# Editing a nanobody against an ABC transporter ATP-binding protein

The target is an ABC transporter ATP-binding protein from Chloroflexota.

Target sequence: MALARALAPAPVVLLLDEPFSNLDAALRLAVRAEVRQLLRQGGVTALFVTHDQEEALFMGDRVAVMHAGRIEQIGTPEAVFHQPRTRFVAGFLGHADFVPGEATGRGVATPLGLLPQAAPLAAGTAVEIAVRPDDVALAAEEGGNGRILDRQFIGIAYIYRVGLADGSVVHSWQPHTVRLGVGTAVRASFRHEHPFACFVNGRAV

Starting nanobody, numbered sequentially along the chain: QVQLQESGGGLVQPGGSLRLSCAASGSISSFSVMGWYRQPPGKQREWVATIDNSGYTDYADSVKGRFAISRDNAKNTVYLQMNDLKPEDTAVYYCNAWGSSGRSWGQGTQVTVSS

Structure prediction before any mutation:
């Protein structure tokens, strides 16, 4: 293994350029974990360059997201994921639907409902809200705001594609034991467990 | 696209009350957010009040405590109860439905509060 040989002289810094890109998917997770453990045991500073978002979140103590030759954001994986500074970062580090909204006095009006989340914005300001599949609750409801367009079984869950009344499409994660048929009318709404990232002209507010 | 028609406007003295209605030509239950806006003479249209399908409401600071928005999905109607009216409430009032590919707006109803 070339990595073990590179670590033998106890280098101060190790540079790894797309180190897992040639592995098949079955091996990639296990090898990532082994490499991470080896680097930590050796106390070696490593700089990884990767296009794989899962690899960046798993391997890095800090993540730098680059766009158009510039660092868009740098921080811990959790901070970059939960507090993306730009729309690009929000879409890069996970699947997000960008739902249109309009600021109100205490919240944001959206096709999913009124989001009761304070923002320092004048009422009437157009925004986009990053909505991830686990942020969307669904219930079957005639006359609801959405309709199931498609569903994808991923083992532990279904990922539903939901068409909203405004023409927006959102994805919703549901446990594999919950089944909604294609064409079912639904009430799609926010799960209000965390603040949502909101953007004006692509920048976080 | 749902057609919206406002009614209930008129001339009222300061301190008086009016109830505006917004009747829809079709179902409003699929629109998660409905609202009222107004356009004062010579000014831009401004947000007044919003109601979502669960009944959660929000109001502009200038009308909070005096106006109440409500919706009746069975009647496909949204209401704005306006109390303690002031001359600065004089405007054309519009309802809208969030949830189409653009905004669905009504034709407007004139409210005049004479000083």
């Amino acid at each position: 293994m070339a990595l073990a040989r590179a670590l033998a002289p106890a280098p101060v810094v190790l540079l790894l350029d797309e180190p897992f890109s040639n592995l098949d998917a079955a091996l990639r997770l296990a090898v990532r974990a082994e490499v991470r453990q080896l680097l930590r045991q050796g106390g070696v500073t490593a700089l990884f360059v990767t296009h794989d978002q899962e690899e960046a979140l798993f391997m890095g103590d800090r993540v730098a997201v680059m766009h158009a030759g510039r660092i868009e954001q740098i921080g811990t994986p959790e901070a970059v994921f939960h507090q993306p500074r730009t729309r690009f970062v929000a879409g890069f580090l996970g699947h997000a639907d960008f739902v249109p909204g309009e600021a109100t006095g205490r919240g944001v009006a959206t096709p999913l409902g009124l989001l009761p989340q304070a923002a320092p914005l004048a009422a009437g300001t157009a925004v986009e809200i990053a909505v991830r599949p686990d942020d969307v609750a669904l219930a079957a409801e005639e006359g609801g705001n959405g309709r199931i367009l498609d569903r994808q079984f991923i083992g532990i869950a279904y990922i539903y594609r939901v068409g909203l009344a405004d023409g927006s499409v959102v994805h919703s994660w549901q446990p594999h034991t919950v089944r909604l048929g294609v064409g079912t009318a639904v009430r799609a709404s926010f799960r209000h467990e965390h603040p949502f990232a909101c953007f004006v002209n692509g920048r976080a507010v | 696209q749902v057609q919206l028609q406002e009614s209930g406007g008129g001339l009222v003295q300061p301190g008086g009350s009016l109830r505006l209605s917004c009747a829809a030509s079709g179902s409003i239950s699929s629109f998660s957010v409905m609202g009222w806006y107004r356009q004062p003479p010579g000014k831009q249209r401004e947000w007044v009040a919003t109601i979502d399908n669960s009944g959660y409401t929000d109001y502009a600071d200038s009308v909070k405590g005096r106006f109440a928005i409500s919706r009746d999905n069975a009647k496909n109607t949204v209401y704005l109860q306006m109390n303690d009216l002031k001359p600065e409430d004089t405007a054309v009032y519009y309802c809208n439905a969030w949830g189409s590919s653009g905004r669905s707006w009504g034709q407007g109803t004139q409210v005049t509060v004479s000083s």

Every structure described here, and every gain, loss or tie in binding, is a computational estimate rather than a measurement.

## 1. Mutant V33Y

In terms of predicted binding, V33Y is a large step backward from the starting design. The binder's Val33, in CDR1, rests against Ala109 and Gly113 in a target loop. With tyrosine there, the nanobody cannot be placed on the target with confidence. Alanine and glycine let a partner come very close to the backbone, so the likely explanation is that a compact valine fits where an aromatic ring has no room. Valine stays.

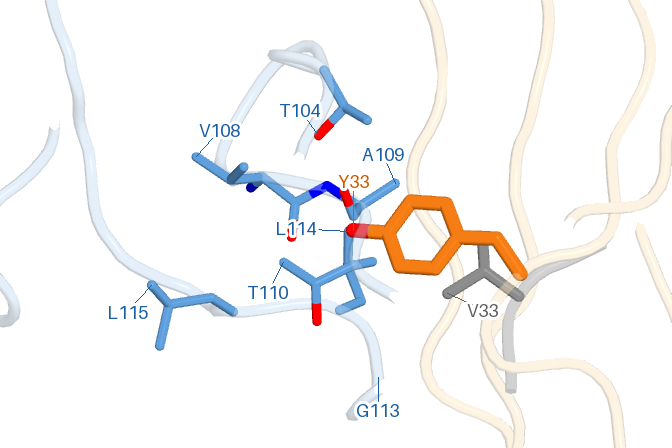
V33Y laid onto the earlier design's pose, with the old side chain in gray, the new one in orange and target residues, including Ala109, Gly113 and Leu114, in blue. Only one of the repeated predictions is pictured each time, with dashes for its possible hydrogen bonds; some don't hold up in repeat predictions, and the text doesn't count them.

## 2. Mutant Y56D

The binder bearing Y56D is predicted to engage the target about as tightly as the starting design does. Tyr56, in the binder's CDR2, lies against the target's Leu114 and Pro116, whereas aspartate makes no lasting contact. A short, charged side chain is a poor partner for these nonpolar residues, so the contacts do not explain the tie. The edit is not carried forward.

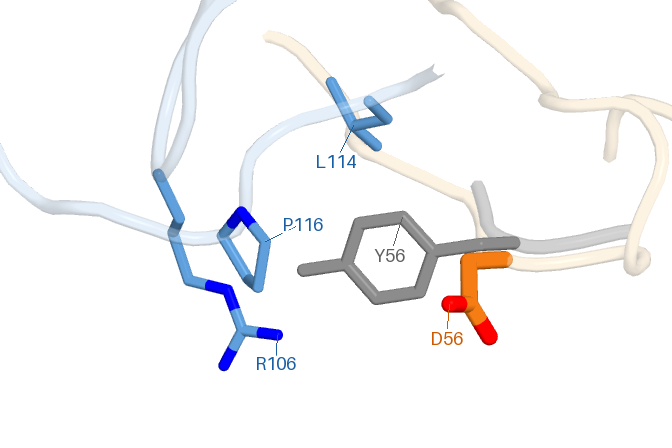
Y56D beside the target's Arg106, Leu114 and Pro116.

## 3. Mutant S101G

As a result of S101G, predicted affinity is neither appreciably gained nor lost. Ser101, in the binder's CDR3, only grazes the target's Asp166, and glycine does the same. Removing the side chain costs little, which suggests that the serine hydroxyl does no important work at the interface. The starting design remains the best so far.

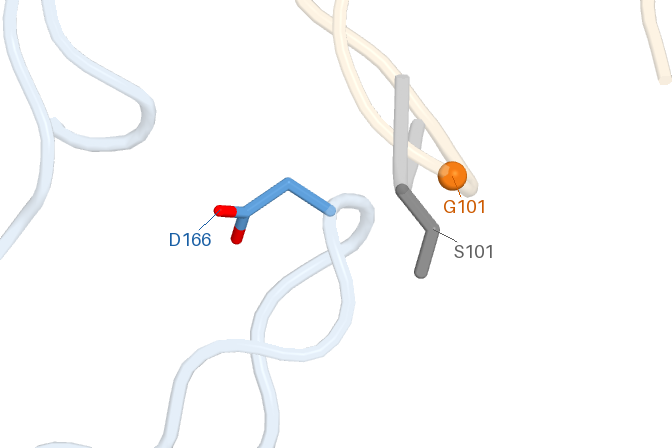
S101G next to the target's Asp166.

## 4. Mutant D58Y

In the D58Y mutant, the modelled bond with the target is far weaker than in the best design so far. The binder's Asp58, in CDR2, sits against a target loop, where it hydrogen-bonds to Thr104 and to the backbone of Gly105 and Arg106. It also forms a salt bridge with Arg106. The tyrosine mutant yields no reliable model of the complex.

A carboxylate can accept several hydrogen bonds within a small space while pairing with a positive charge. Tyrosine is neutral and much larger, and probably cannot reproduce that arrangement. Aspartate is retained.

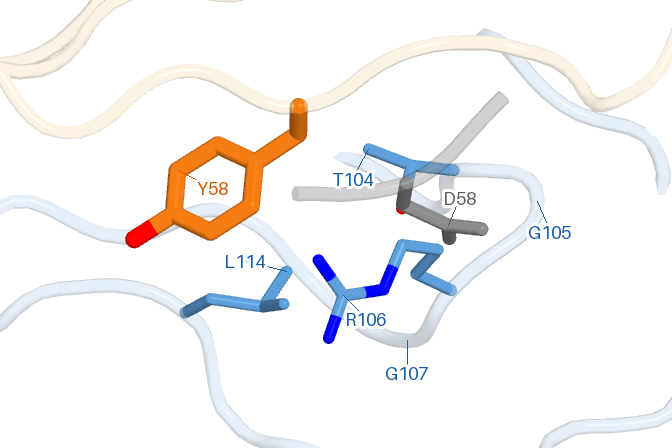
D58Y at the target's Thr104, Gly105, Arg106 and Gly107.

## 5. Mutant D52E

For predicted binding, D52E is a major setback relative to the best design so far. Asp52, in the binder's CDR2, touches the target's Leu114 and hydrogen-bonds to its backbone. With glutamate, no dependable binding arrangement emerges. The charge is unchanged and the side chain is just one methylene longer, so geometry is the likely issue. A backbone partner has little freedom to move, and a longer side chain may overshoot it. The edit is dropped.

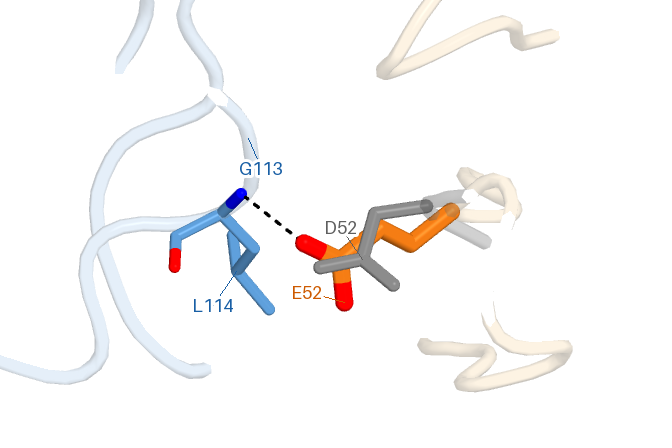
D52E beside the target's Gly113 and Leu114.

## 6. Mutant S100R

The binder bearing S100R is expected to hold the target much less tightly than the best design so far does. The binder's Ser100, in CDR3, just brushes the target's Ala165 and Asp166. Arginine could in principle pair with that aspartate, yet the mutant's position on the target becomes uncertain.

The faint original contacts do not account for such a loss. One possibility is that the bulky side chain disturbs the neighboring binder residue Gly99, whose backbone hydrogen-bonds to that of Asp166. Serine stays.

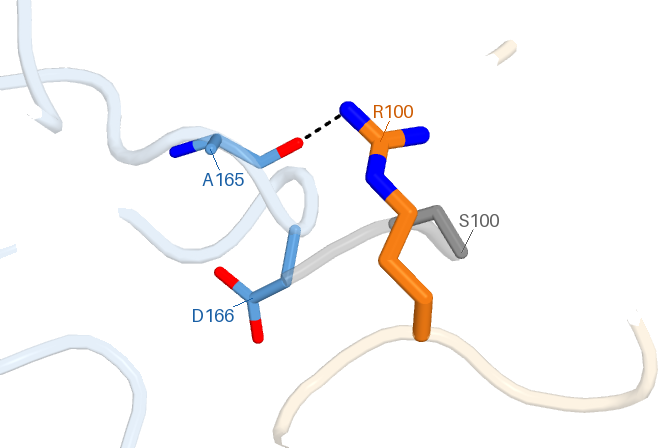
S100R near the target's Ala165 and Asp166.

## 7. Mutant D58R

With D58R, a great deal of predicted affinity is lost. The edit removes the binder carboxylate that engages the target's Thr104, Gly105 and Arg106, and no trustworthy complex is found. Arginine donates hydrogen bonds where aspartate accepts them, and it brings a positive charge toward the target's Arg106. Since neutral tyrosine also fares badly, repulsion need not be the main cause. The shared explanation is more likely the loss of a small acceptor suited to this loop. Asp58 is kept.

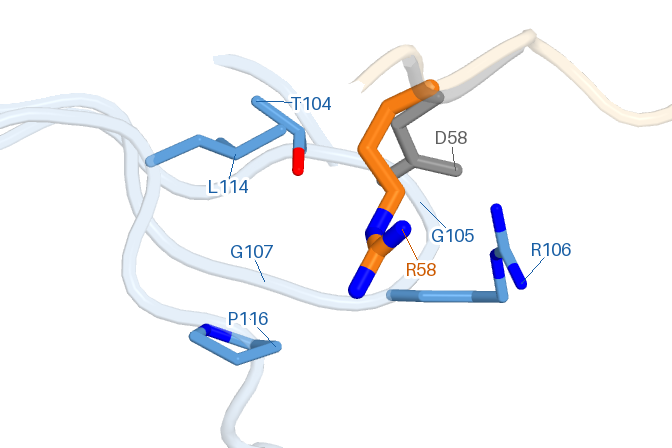
D58R laid onto the earlier design's pose, by the target's Thr104, Gly105, Arg106 and Gly107.

## 8. Mutant S32L

In the S32L mutant, the computed association is much weaker than in the best design so far. Ser32, in the binder's CDR1, nestles against the target's Pro111 and Leu112, and hydrogen-bonds to Asn145 and the backbone of Pro111. The leucine mutant has no well-defined placement. Although proline and leucine might seem good neighbors for a hydrophobic side chain, the site appears to need a small polar one. Leucine adds bulk and lacks the hydroxyl, so serine remains.

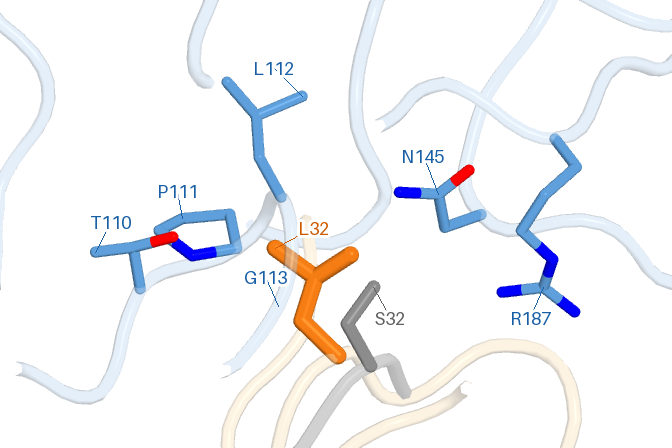
S32L laid onto the earlier design's pose, among the target's Pro111, Leu112 and Asn145.

## 9. Mutant S101E

In terms of predicted binding, S101E falls far behind the best design so far. The binder's Ser101 has only a glancing contact with the target's Asp166, but with glutamate the complex can no longer be modelled convincingly. Glycine is tolerated here, so losing serine is unlikely to be the problem. More plausibly, the larger, negative side chain is unwelcome beside the negative Asp166. A position that contributes little can still do harm, and this edit is set aside.

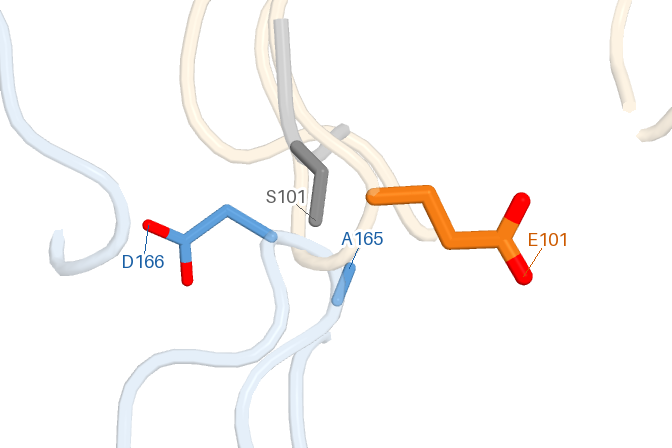
S101E laid onto the earlier design's pose, near the target's Ala165 and Asp166.

## 10. Mutant S30R

The binder bearing S30R is predicted to engage the target more tightly than the best design so far does. At position 30, in the binder's CDR1, both serine and arginine make a backbone-to-backbone hydrogen bond with the target's Gly143. What changes is next door, where the binder's Phe31 now settles against the target's Ala165.

Arginine gains no contact of its own, so the benefit may be indirect, perhaps a small adjustment of CDR1 that brings the phenylalanine ring onto a nonpolar partner. S30R is carried forward, and this mutant becomes the best design so far.

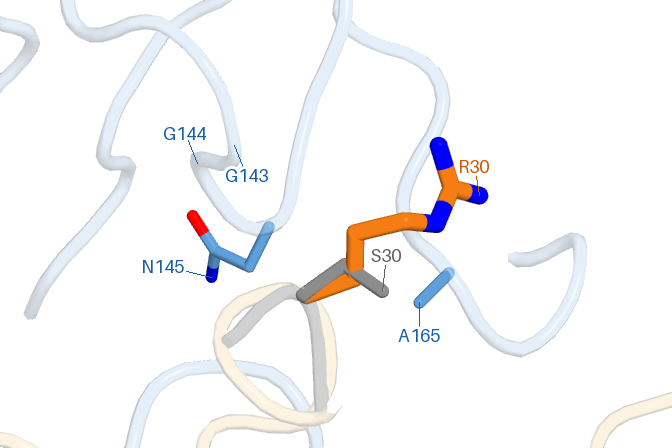
S30R with the target's Gly143, Gly144, Asn145 and Ala165.

## 11. Mutant W98L

As a result of W98L, made on the Arg30 design, predicted affinity drops sharply. The binder's Trp98, in CDR3, lies across Glu102 in a target strand and Ala109 in a target loop. With leucine, no credible docking is obtained. Both side chains are hydrophobic, but the broad, flat indole probably covers a surface that the smaller, branched leucine cannot. Tryptophan is retained.

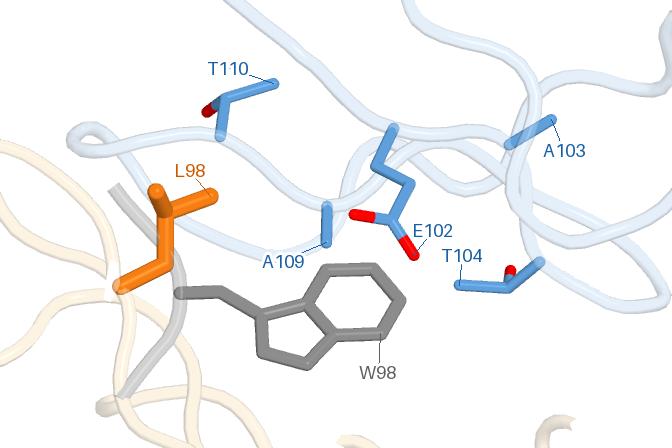
W98L laid onto the earlier design's pose, by the target's Glu102, Thr104 and Ala109.

## 12. Mutant Y56L

In the Y56L mutant, the predicted bond with the target is stronger than in the best design so far. Like tyrosine, the binder's Leu56 rests on the target's Leu114 and Pro116. Elsewhere in CDR2, the binder's Thr50 now reaches the target's Leu114, and Asp52 gains contact with the target's Gly113.

Leucine may preserve the nonpolar contact while letting CDR2 sit closer than the ring allows. This could also explain the tie with aspartate, which gives up the contact but sheds the bulk too. Y56L joins S30R in the best design so far.

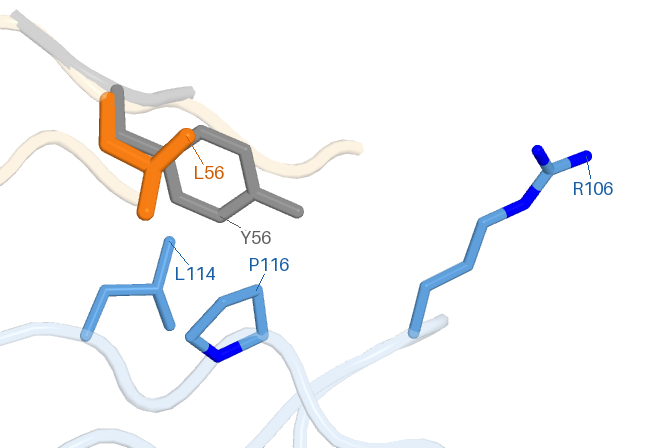
Y56L beside the target's Arg106, Leu114 and Pro116.

## 13. Mutant L56G

For predicted binding, L56G is a long step back from the best design so far. Glycine keeps no stable hold on the target, so the binder's contact with Leu114 and Pro116 at this position disappears. The binder's Asp52 also loses its contact with Gly113 and its hydrogen bond to the backbone of Leu114, and Asp58 no longer presses against the target's Thr104.

Shedding bulk is evidently not enough. Aspartate also lacks target contact here, but its tie is with the weaker tyrosine design, and it does not give the backbone glycine's flexibility. Leucine plausibly both covers the patch and steadies CDR2, and it stays.

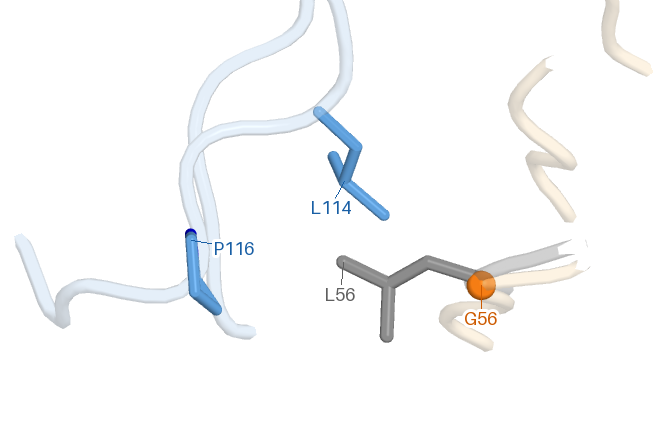
L56G beside the target's Leu114 and Pro116.

## 14. Mutant S29I

The binder bearing S29I is computed to engage the target far less tightly than the best design so far does. Ser29, in the binder's CDR1, hydrogen-bonds to the backbone of the target's Gly143 and, through its own backbone, to the target's Arg187. Isoleucine makes no persistent contact.

The binder's Arg30 now leans on the target's Gly143 and Gly144 but loses its backbone hydrogen bond, while Ser32 gains contact with the target's Pro111. In CDR2, Thr50 parts from the target's Leu114, and Leu56 from Pro116. The serine hydroxyl seems to help position the binder, and the new contacts do not make up for those lost. Ser29 is kept.

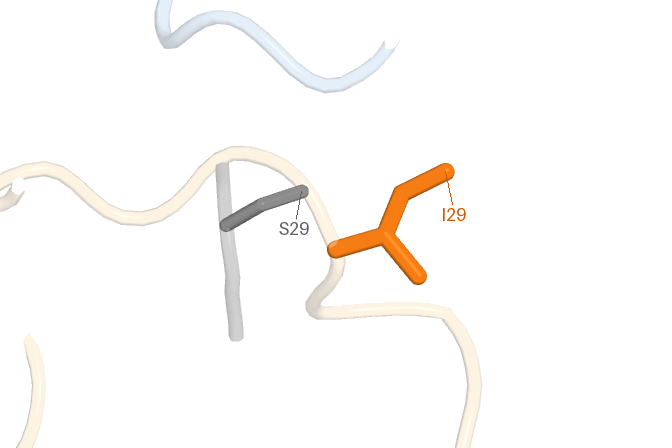
S29I with the old binder laid onto the new pose, where no target residue is close enough to be drawn.

## 15. Mutant D52S

With D52S, much of the predicted affinity of the best design so far is lost. The binder's Asp52 lies against the target's Gly113 and Leu114 and hydrogen-bonds to the backbone of Leu114, whereas serine only skims that leucine. The binder's Asp58 also loses its close fit against the target's Thr104, and Gly99 loses its backbone hydrogen bond with the target's Asp166.

The longer glutamate and the shorter, neutral serine both fare badly, suggesting that this position needs a hydrogen-bond acceptor with aspartate's particular reach. The edit is not adopted.

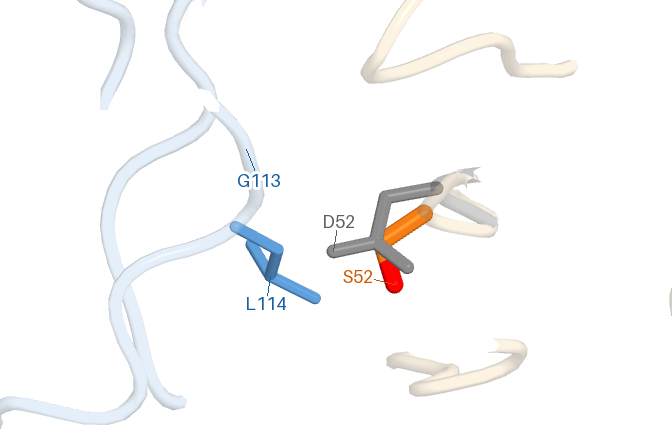
D52S beside the target's Gly113 and Leu114.

## The resulting design

The best design overall carries S30R/Y56L. It is predicted to bind far better than the starting nanobody, and its modelled interface is of moderate confidence.

Final sequence: QVQLQESGGGLVQPGGSLRLSCAASGSISRFSVMGWYRQPPGKQREWVATIDNSGLTDYADSVKGRFAISRDNAKNTVYLQMNDLKPEDTAVYYCNAWGSSGRSWGQGTQVTVSS

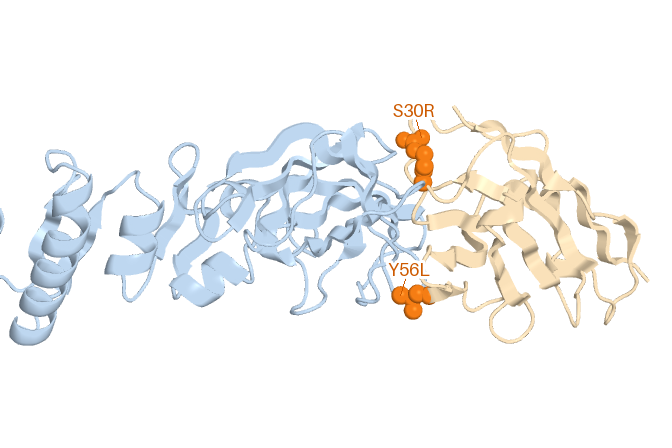
The whole final complex, with the target in pale blue, the binder in pale orange and the side chains changed by S30R/Y56L as orange spheres.

## What this target wants from a binder

The predictions favor a binder that fits closely against the target's loops and hydrogen-bonds to their backbone. In CDR1, they favor small hydroxyl side chains: Ser29 for the target's Gly143, and Ser32 for Pro111 and Asn145. A compact Val33 suits the target's Ala109 and Gly113. Arginine is preferred to serine at binder position 30, possibly because it helps Phe31 reach the target's Ala165.

In CDR2, they favor aspartate at both 52 and 58, facing the target's Leu114 backbone and its Thr104 to Gly107 loop, respectively. At binder position 56, a medium-sized hydrophobic leucine does best against the target's Leu114 and Pro116.

In CDR3, they favor the broad ring of Trp98, which in the final model spans the target's Pro100 to Glu102 and Ala109 to Pro111, and small residues at binder positions 100 and 101. The binder's Tyr37 and Arg103 also engage the target's Glu102, and Trp47 lies against its Thr104, Gly105 and Ala123, though these binder positions remain untested.

The predictions argue against bulky hydrophobic replacements at binder positions 29, 32 and 33, against replacing either interface aspartate, and against shrinking Trp98 or reducing Leu56 to glycine. They also disfavor long side chains of either charge at binder positions 100 and 101, beside the target's Asp166.